# Nanobody variants against a Nocardiopsaceae LuxR-type protein

The target is an HTH luxR-type domain-containing protein from Nocardiopsaceae.

Target sequence: MRHFATHGERNGVKQHNGAGNSDSAAEISPEEAGLNDRERDVLRLLGAGYTNRQIARELHLAEPTVKKYLSRAMRKIDQPDRLRAGLYAYRHLIGG

Starting nanobody, numbered sequentially along the chain: QVQLVESGGGLVQPGGSLRLSCAASGITGDYTSMGWYRQAPGKQRELVARSYDDGELQYADSVKGRFTISRDNDKSTVYLQMNSLKPEDTAVYYCNIRTRDEGTGTYRRSWGQGTQVTVSS

The two are predicted to dock like this:
Amino acid sequence: MRHFATHGERNGVKQHNGAGNSDSAAEISPEEAGLNDRERDVLRLLGAGYTNRQIARELHLAEPTVKKYLSRAMRKIDQPDRLRAGLYAYRHLIGG
Amino acid sequence: QVQLVESGGGLVQPGGSLRLSCAASGITGDYTSMGWYRQAPGKQRELVARSYDDGELQYADSVKGRFTISRDNDKSTVYLQMNSLKPEDTAVYYCNIRTRDEGTGTYRRSWGQGTQVTVSS
């Protein structure tokens, strides 16, 4: 007979709602960053490993337009380069 | 230590105007943006407007054409001019600054205490 094992969950972990001091360790969420739909689409494909040319083809955009969206998105999410922006997208946007 | 002091909130009728101010002090290192967020009861905090260090501006779609962010270069002060206010704009408005430490590449966010804006007849 298999017993139920109850794992101790200490009343759940609540996220802080209020404004606090600096919280530089927590990544800004896509919602707080104010990403628009195009920026999310471009970041999502970046996180999936697409090149700018592939992103442009997928979204029916010119490559310079993709670069513009990526540049704006990276500034909005506080990621200084393409690699870190791709990792951010993998963590926050992929799988949705 | 960065300190942010907000002012200018209050009660106003629909269609009215308010101007929020945020005075920043203690900024060390390179800031990347200054801006305004708001949080209404029962909602998540959302971006309203942001001014980037290169002069680019960002607005939430819901406030475009009604709100204007600006900065006073001499006083490290950011403003939010809010025109054509609607009941939906009722919220606590927070000033925010984002900085980057060049040595570590670490980003930090600093918040003000918030100022209440209430739009009601």

All structures and binding effects described here are predictions, not measurements.

1. Does predicted binding rise after D53V, D54N, R98Y and R109N? No, it falls steeply. In the starting binder, Asp53 and Asp54 form salt bridges with target Arg75, while Arg98 and Arg109 pair with target Asp78 and Glu32, respectively. The variant cannot be placed reliably on the target. Losing these complementary charges is a likely cause, though no single change can be blamed.

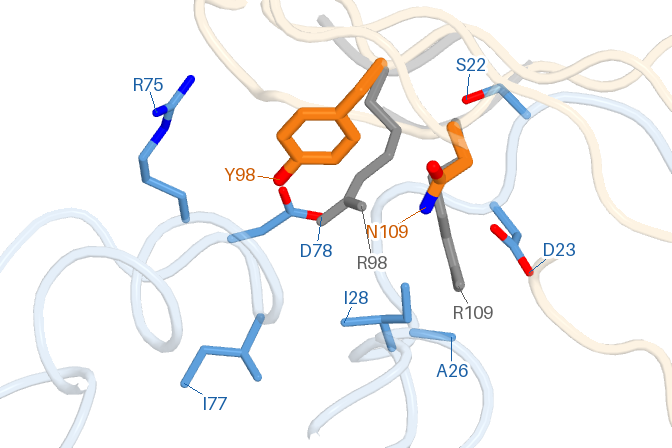
R109N and R98Y are overlaid on the earlier pose, with old side chains gray, new ones orange, and target residues, including Ile28, Arg75 and Asp78, blue. Here and below, any dashes link polar atoms that lie close in one sampled model; the text counts only contacts that most of the models share.

2. If we make Q58N, do we lose predicted affinity? Yes, it falls. Binder Gln58, in CDR2, hydrogen-bonds to the backbone of target Ala33 and Gly34 and rests against Lys76. Asparagine keeps the amide but is one carbon shorter, so it may not reach, although the variant's pose is too uncertain to tell.

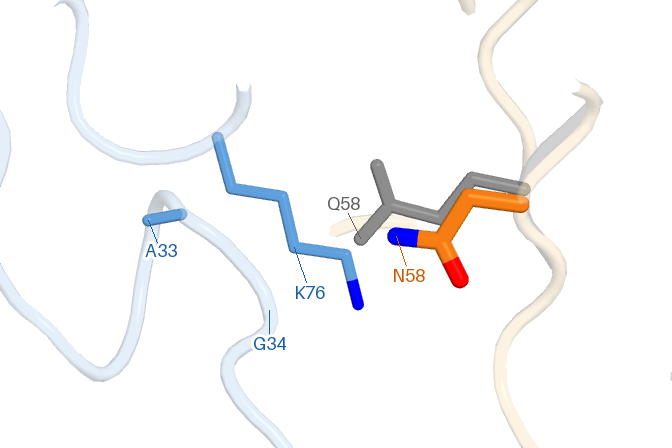
Q58N is overlaid on the earlier pose beside target Ala33, Gly34 and Lys76.

3. Do D53A, R98N, R109H and S110R leave modelled binding intact? No, they impair it. Binder Ala53 gives up the salt bridge to target Arg75, Asn98 only grazes target Asp78, and Arg110 finds no lasting partner. In the shifted pose, binder His109 contacts target Ile28 and Asp78, and framework Arg45 pairs with target Glu32, but these gains apparently do not cover the losses.

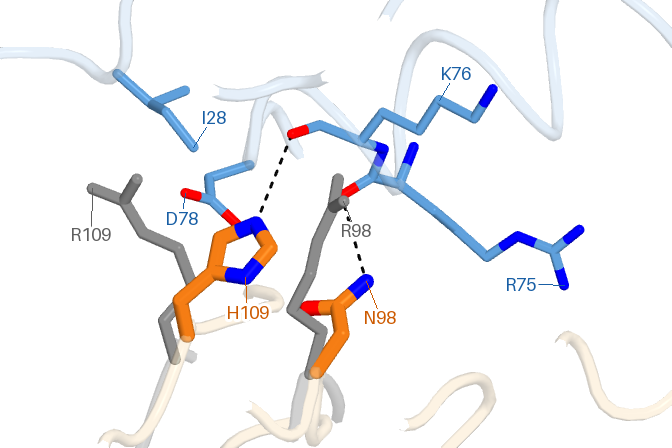
R109H and R98N appear near target Ile28 and Asp78, with the old binder overlaid on the new pose.

4. Is binding expected to rise after Y52F, D54L, R100K and R109K? No, it drops. Binder Tyr52 lies against target Arg75, which also pairs with binder Asp54. Leucine removes that negative charge, while the other changes keep their aromatic or basic character. No dependable pose emerges, and the effects cannot be separated.

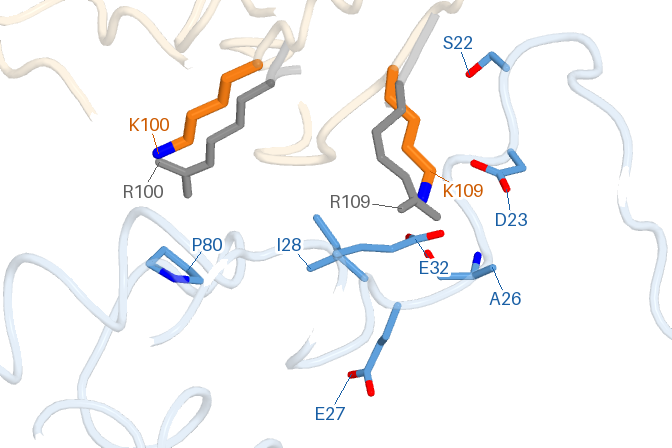
R109K and R100K are overlaid on the earlier pose near target Ile28, Glu32 and Pro80.

5. If we make D54Q, E56Q, R98Y and Y107W, do we lose computed affinity? Yes, a great deal. The variant neutralizes binder residues that pair with target Arg72, Arg75 and Asp78, and enlarges the ring resting on Asp78. Poorer charge matching is a plausible reason, but the new contacts cannot be established.

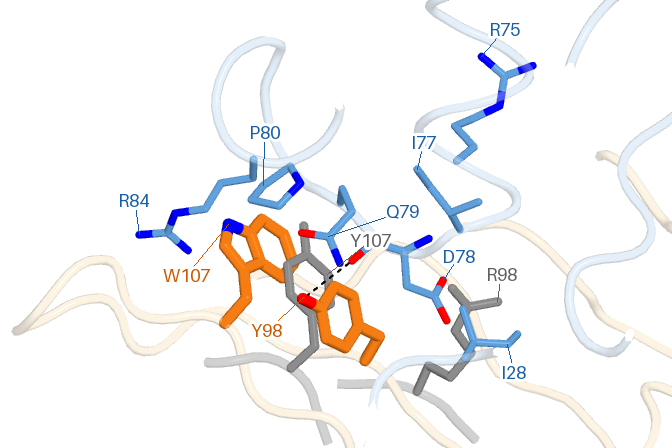
R98Y and Y107W are shown with target Arg75, Asp78, Gln79 and Pro80.

6. Do Q58N, R98K, Y107F and R109H leave predicted binding intact? No, they impair it severely. Q58N is already unfavorable alone, and the other changes alter CDR3 residues that meet target Asp78, Ile28 and Glu32. The variant has no trustworthy pose to explain the larger loss.

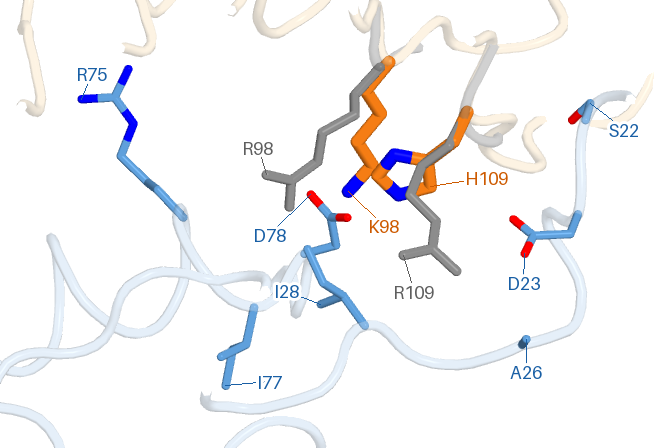
R109H and R98K are overlaid on the earlier pose near target Ile28, Arg75 and Asp78.

7. Does modelled binding rise after D30E, Y52W, G103S and T106W? Yes, it rises, and this variant becomes the best design so far. Binder Trp52 covers target Lys76 as well as Arg75, and Trp106 lies against target Pro80 and Arg84, where threonine has no stable contact. Binder positions 30 and 103 still lack steady partners. The pose moves, with framework Arg45 gaining a salt bridge to target Glu32 and framework Tyr37 losing its hydrogen bond there. Broader aromatic packing probably helps, but this variant does not isolate either tryptophan.

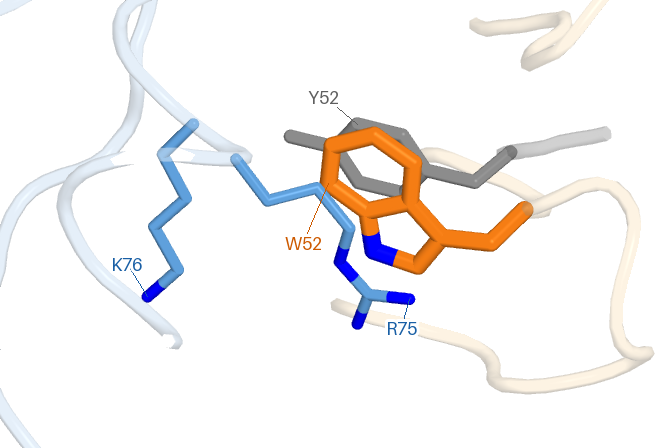
Y52W is shown with target Arg75 and Lys76.

8. If we make R98Y in this new design, do we lose predicted affinity? Yes, it falls sharply. Binder Arg98, in CDR3, forms a salt bridge with target Asp78 and a hydrogen bond to the backbone of Arg75. Neutral tyrosine cannot supply that charge pairing, which may be why the variant finds no convincing placement.

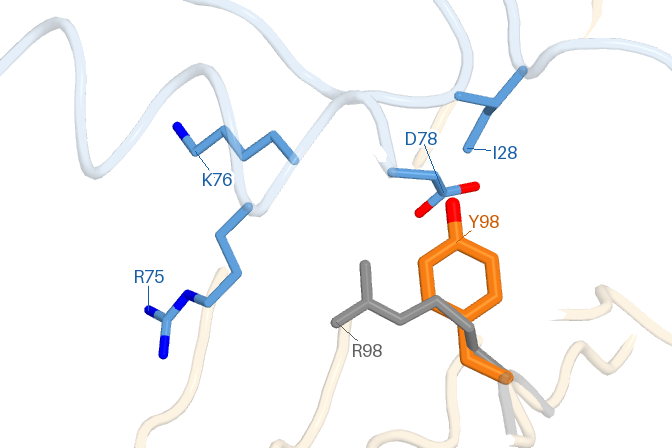
R98Y is overlaid on the earlier pose beside target Arg75, Lys76 and Asp78.

9. Does Y107H leave computed binding intact? No, it weakens it greatly. Binder Tyr107, also in CDR3, rests on Asp78 in a target loop. Histidine's smaller, more polar ring may cover this surface less well, though the resulting pose is uncertain.

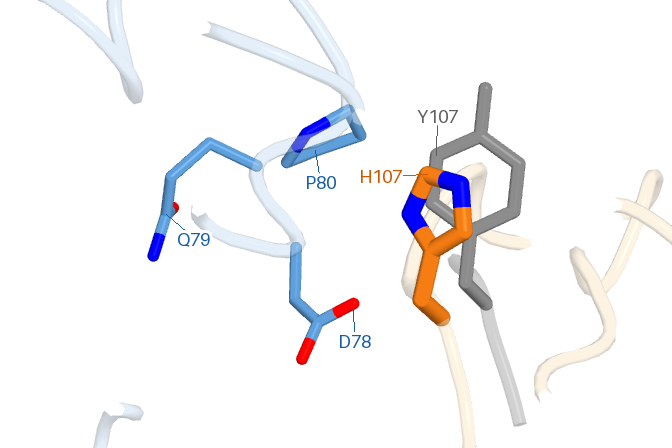
Y107H is shown with target Asp78, Gln79 and Pro80.

10. Does predicted binding rise after R98K? Yes, it rises, and the change is carried forward. Binder Lys98 keeps both the salt bridge to target Asp78 and the hydrogen bond to the backbone of Arg75. As the pose adjusts, binder Tyr37 bonds to the backbone of target Glu32 and binder Asp53 pairs with target Arg75, while some framework packing disappears. The benefit may come from this repositioning, since the local contacts do not explain it.

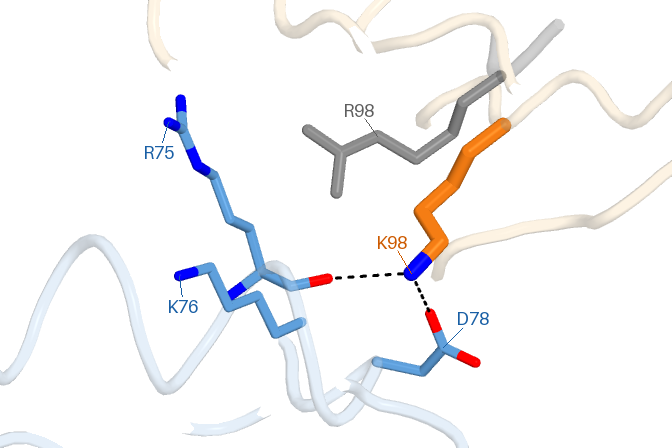
R98K is shown with target Arg75, Lys76 and Asp78.

11. If we make R109N, do we lose modelled affinity? No, we gain it, and Asn109 joins the best design so far. Binder Arg109 by now touches target Ile28 and forms a salt bridge with Asp78, whereas asparagine hydrogen-bonds to Asp78 in a shifted pose. Because binder Lys98 already pairs with that acid, a compact neutral donor may fit better than another positive charge.

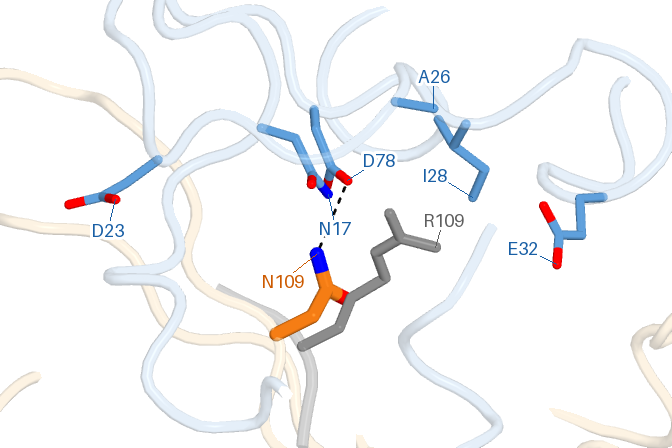
R109N is shown with target Ile28, Glu32 and Asp78.

12. Do D53E, D54E, Q58R and Y107A leave predicted binding intact? No, they damage it badly. Alanine removes the binder ring now lying across target Arg75, Asp78 and Gln79. The acids facing Arg75 also lengthen, and binder Arg58 could bring positive charge near target Lys76. Any of these might contribute, and no reliable pose distinguishes them.

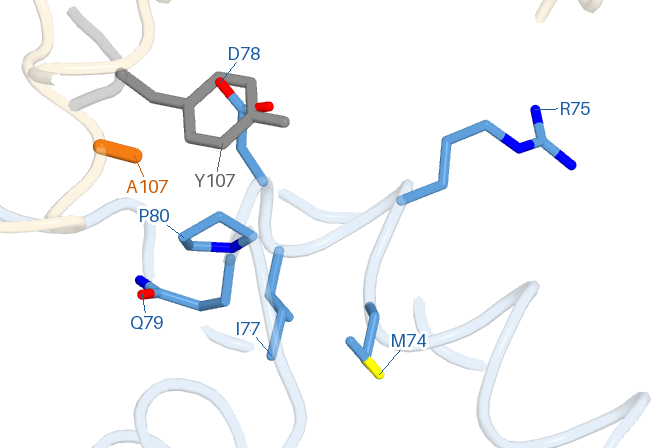
Y107A is shown with target Arg75, Asp78 and Gln79.

13. Is binding expected to rise after N109S? No, it falls. Binder Ser109 loses the hydrogen bond to target Asp78, and a new bond from binder Lys98 to the backbone of target Lys76 apparently does not compensate. Serine is probably too short, suggesting that this position needs reach as well as polarity.

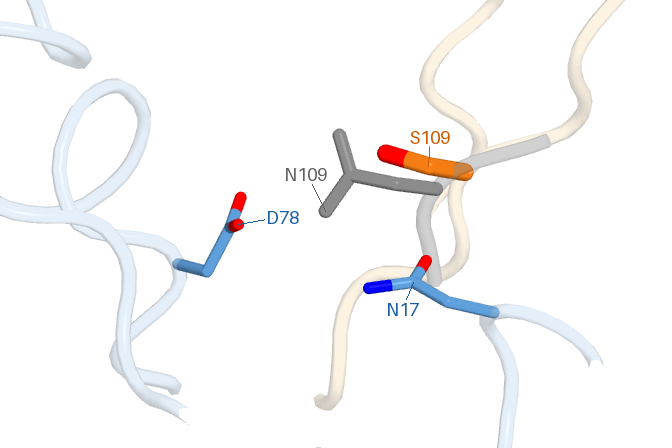
N109S is shown with target Asn17 and Asp78.

14. If we make Q58M, do we lose computed affinity? Yes, by a wide margin. Binder Met58 sits against target Gly34 and Lys76, but glutamine's hydrogen bonds to the backbone of Ala33 and Gly34 are gone. Together with Q58N, this suggests that both the amide and the length of glutamine matter.

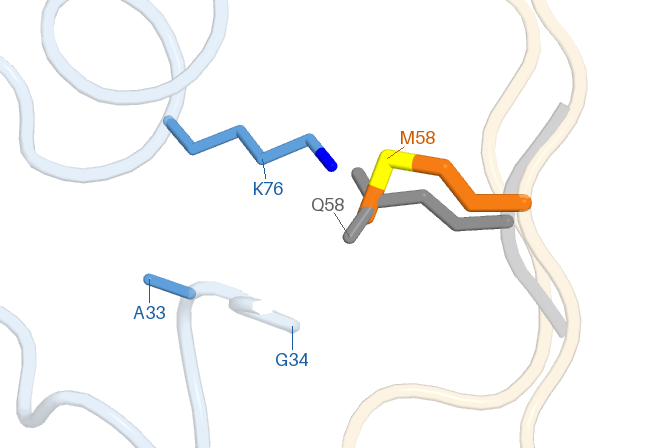
Q58M is shown with target Ala33, Gly34 and Lys76.

15. Does E56R leave modelled binding intact? No, it impairs it. Binder Glu56 lies near the like-charged target Glu39, but forms salt bridges with Arg72, Arg75 and Lys76 on a target helix. Arginine instead sets positive charge beside Arg72 and Arg75, and binder Asp54 loses its salt bridge as the pose moves. The basic helix seems to matter more than the neighboring acid.

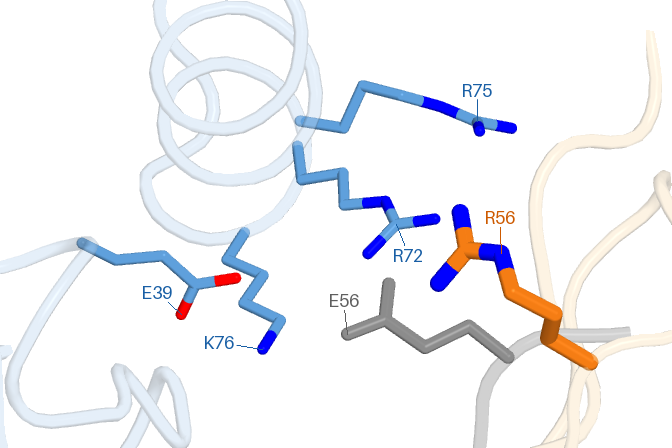
E56R is shown with target Glu39, Arg72, Arg75 and Lys76.

16. Does predicted binding rise after W52F? No, it drops steeply. Binder Trp52 spans target Arg75 and Lys76, whereas phenylalanine reaches only Lys76. In the altered pose, binder Glu56 loses its salt bridge to Lys76, and Gln58 its bond to target Ala33. The larger ring probably both covers these long side chains and holds CDR2 in place.

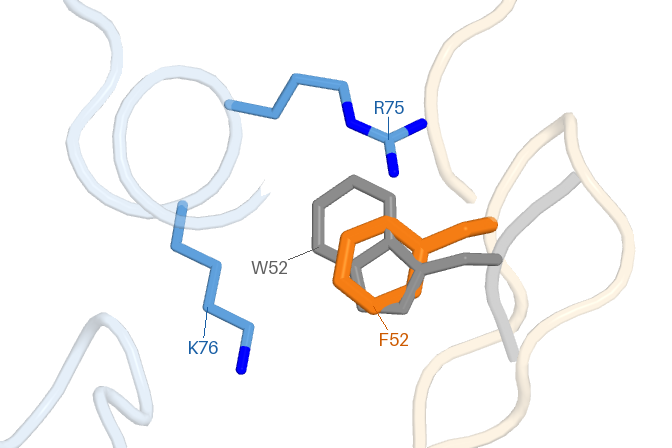
W52F is shown with target Arg75 and Lys76.

17. If we make K98R, R100I, W106I and N109R, do we lose modelled affinity? Yes, heavily. The variant reverses the favorable changes at binder positions 98 and 109. It also replaces Arg100, which hydrogen-bonds to the backbone of target Pro80, and Trp106, which covers target Pro80 and Arg84. These losses may add up, but the new pose is unresolved.

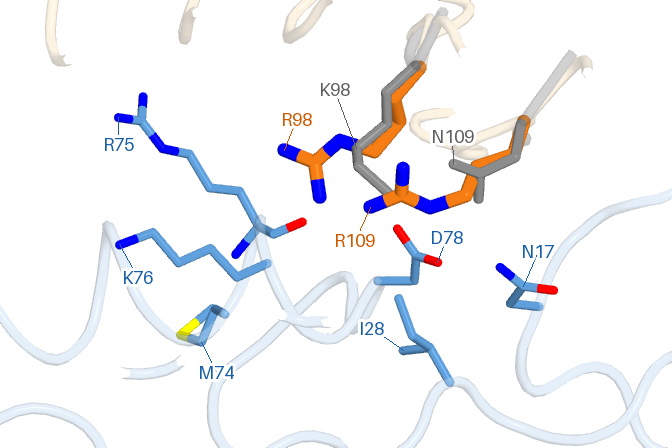
N109R and K98R are overlaid on the earlier pose near target Ile28, Arg75 and Asp78.

18. Do R100K, W106A, Y107F and N109L leave computed binding intact? No, they weaken it severely. All alter binder residues that touch the target loop from Asp78 to Pro80. Alanine lacks tryptophan's broad surface, and leucine cannot reproduce asparagine's side-chain hydrogen bonding. Without a credible pose, these remain only possible causes.

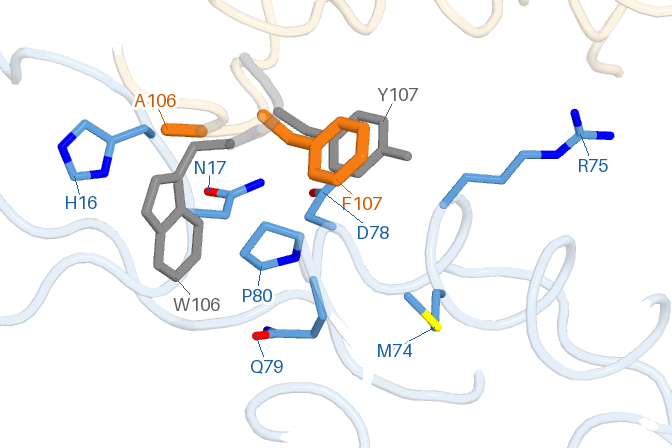
Y107F and W106A are overlaid on the earlier pose near target Asp78, Gln79 and Pro80.

19. Does predicted binding rise after E30D, K98R, W106I and N109R? No, it falls sharply, and the placement is again uncertain. Binder Glu30 has no stable contact to lose. The other changes repeat those of variant 17 while sparing binder Arg100, so a large loss does not require replacing that arginine.

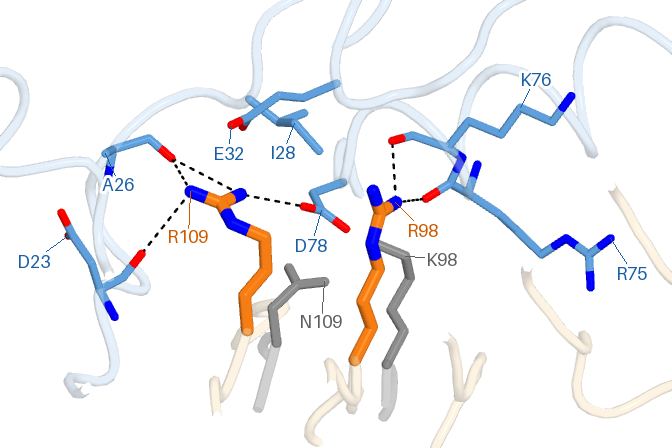
N109R and K98R are shown with target Ile28, Glu32 and Asp78.

The best design overall is variant 11, carrying D30E, Y52W, R98K, G103S, T106W and R109N. It is predicted to bind far better than the starting nanobody, with moderate confidence in the modelled interface.

Final sequence: QVQLVESGGGLVQPGGSLRLSCAASGITGEYTSMGWYRQAPGKQRELVARSWDDGELQYADSVKGRFTISRDNDKSTVYLQMNSLKPEDTAVYYCNIKTRDESTGWYRNSWGQGTQVTVSS

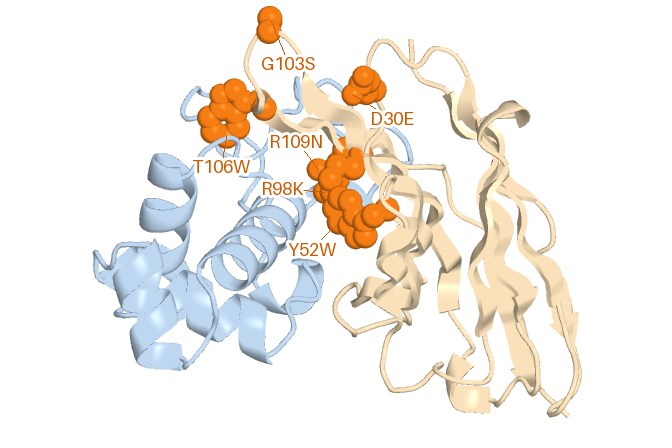
The final complex shows the target in pale blue and the binder in pale orange, with side chains that differ from the start as orange spheres.

Against the target's basic helix, at Arg72, Arg75 and Lys76, the predictions favor a CDR2 that combines the broad ring of Trp52 with acids at positions 53, 54 and 56. Of these acids, only Glu56 is tested alone. Binder position 58 favors glutamine, whose amide reaches the backbone of target Ala33 and Gly34.

Around target Asp78, the predictions favor a CDR3 with positive Lys98, aromatic Tyr107 and neutral, hydrogen-bonding Asn109. Binder Arg100 and Trp106 extend the interface to target Pro80, though their support comes only from combined changes. Framework Tyr37 and Arg45 hold target Glu32, while Arg45 and Trp111 rest on target Phe4.

The predictions disfavor smaller rings at binder positions 52 and 107, positive charge at 56, a shorter or nonpolar side chain at 58, and loss of the charge at 98. At position 109, both long, charged arginine and short serine fare worse than asparagine.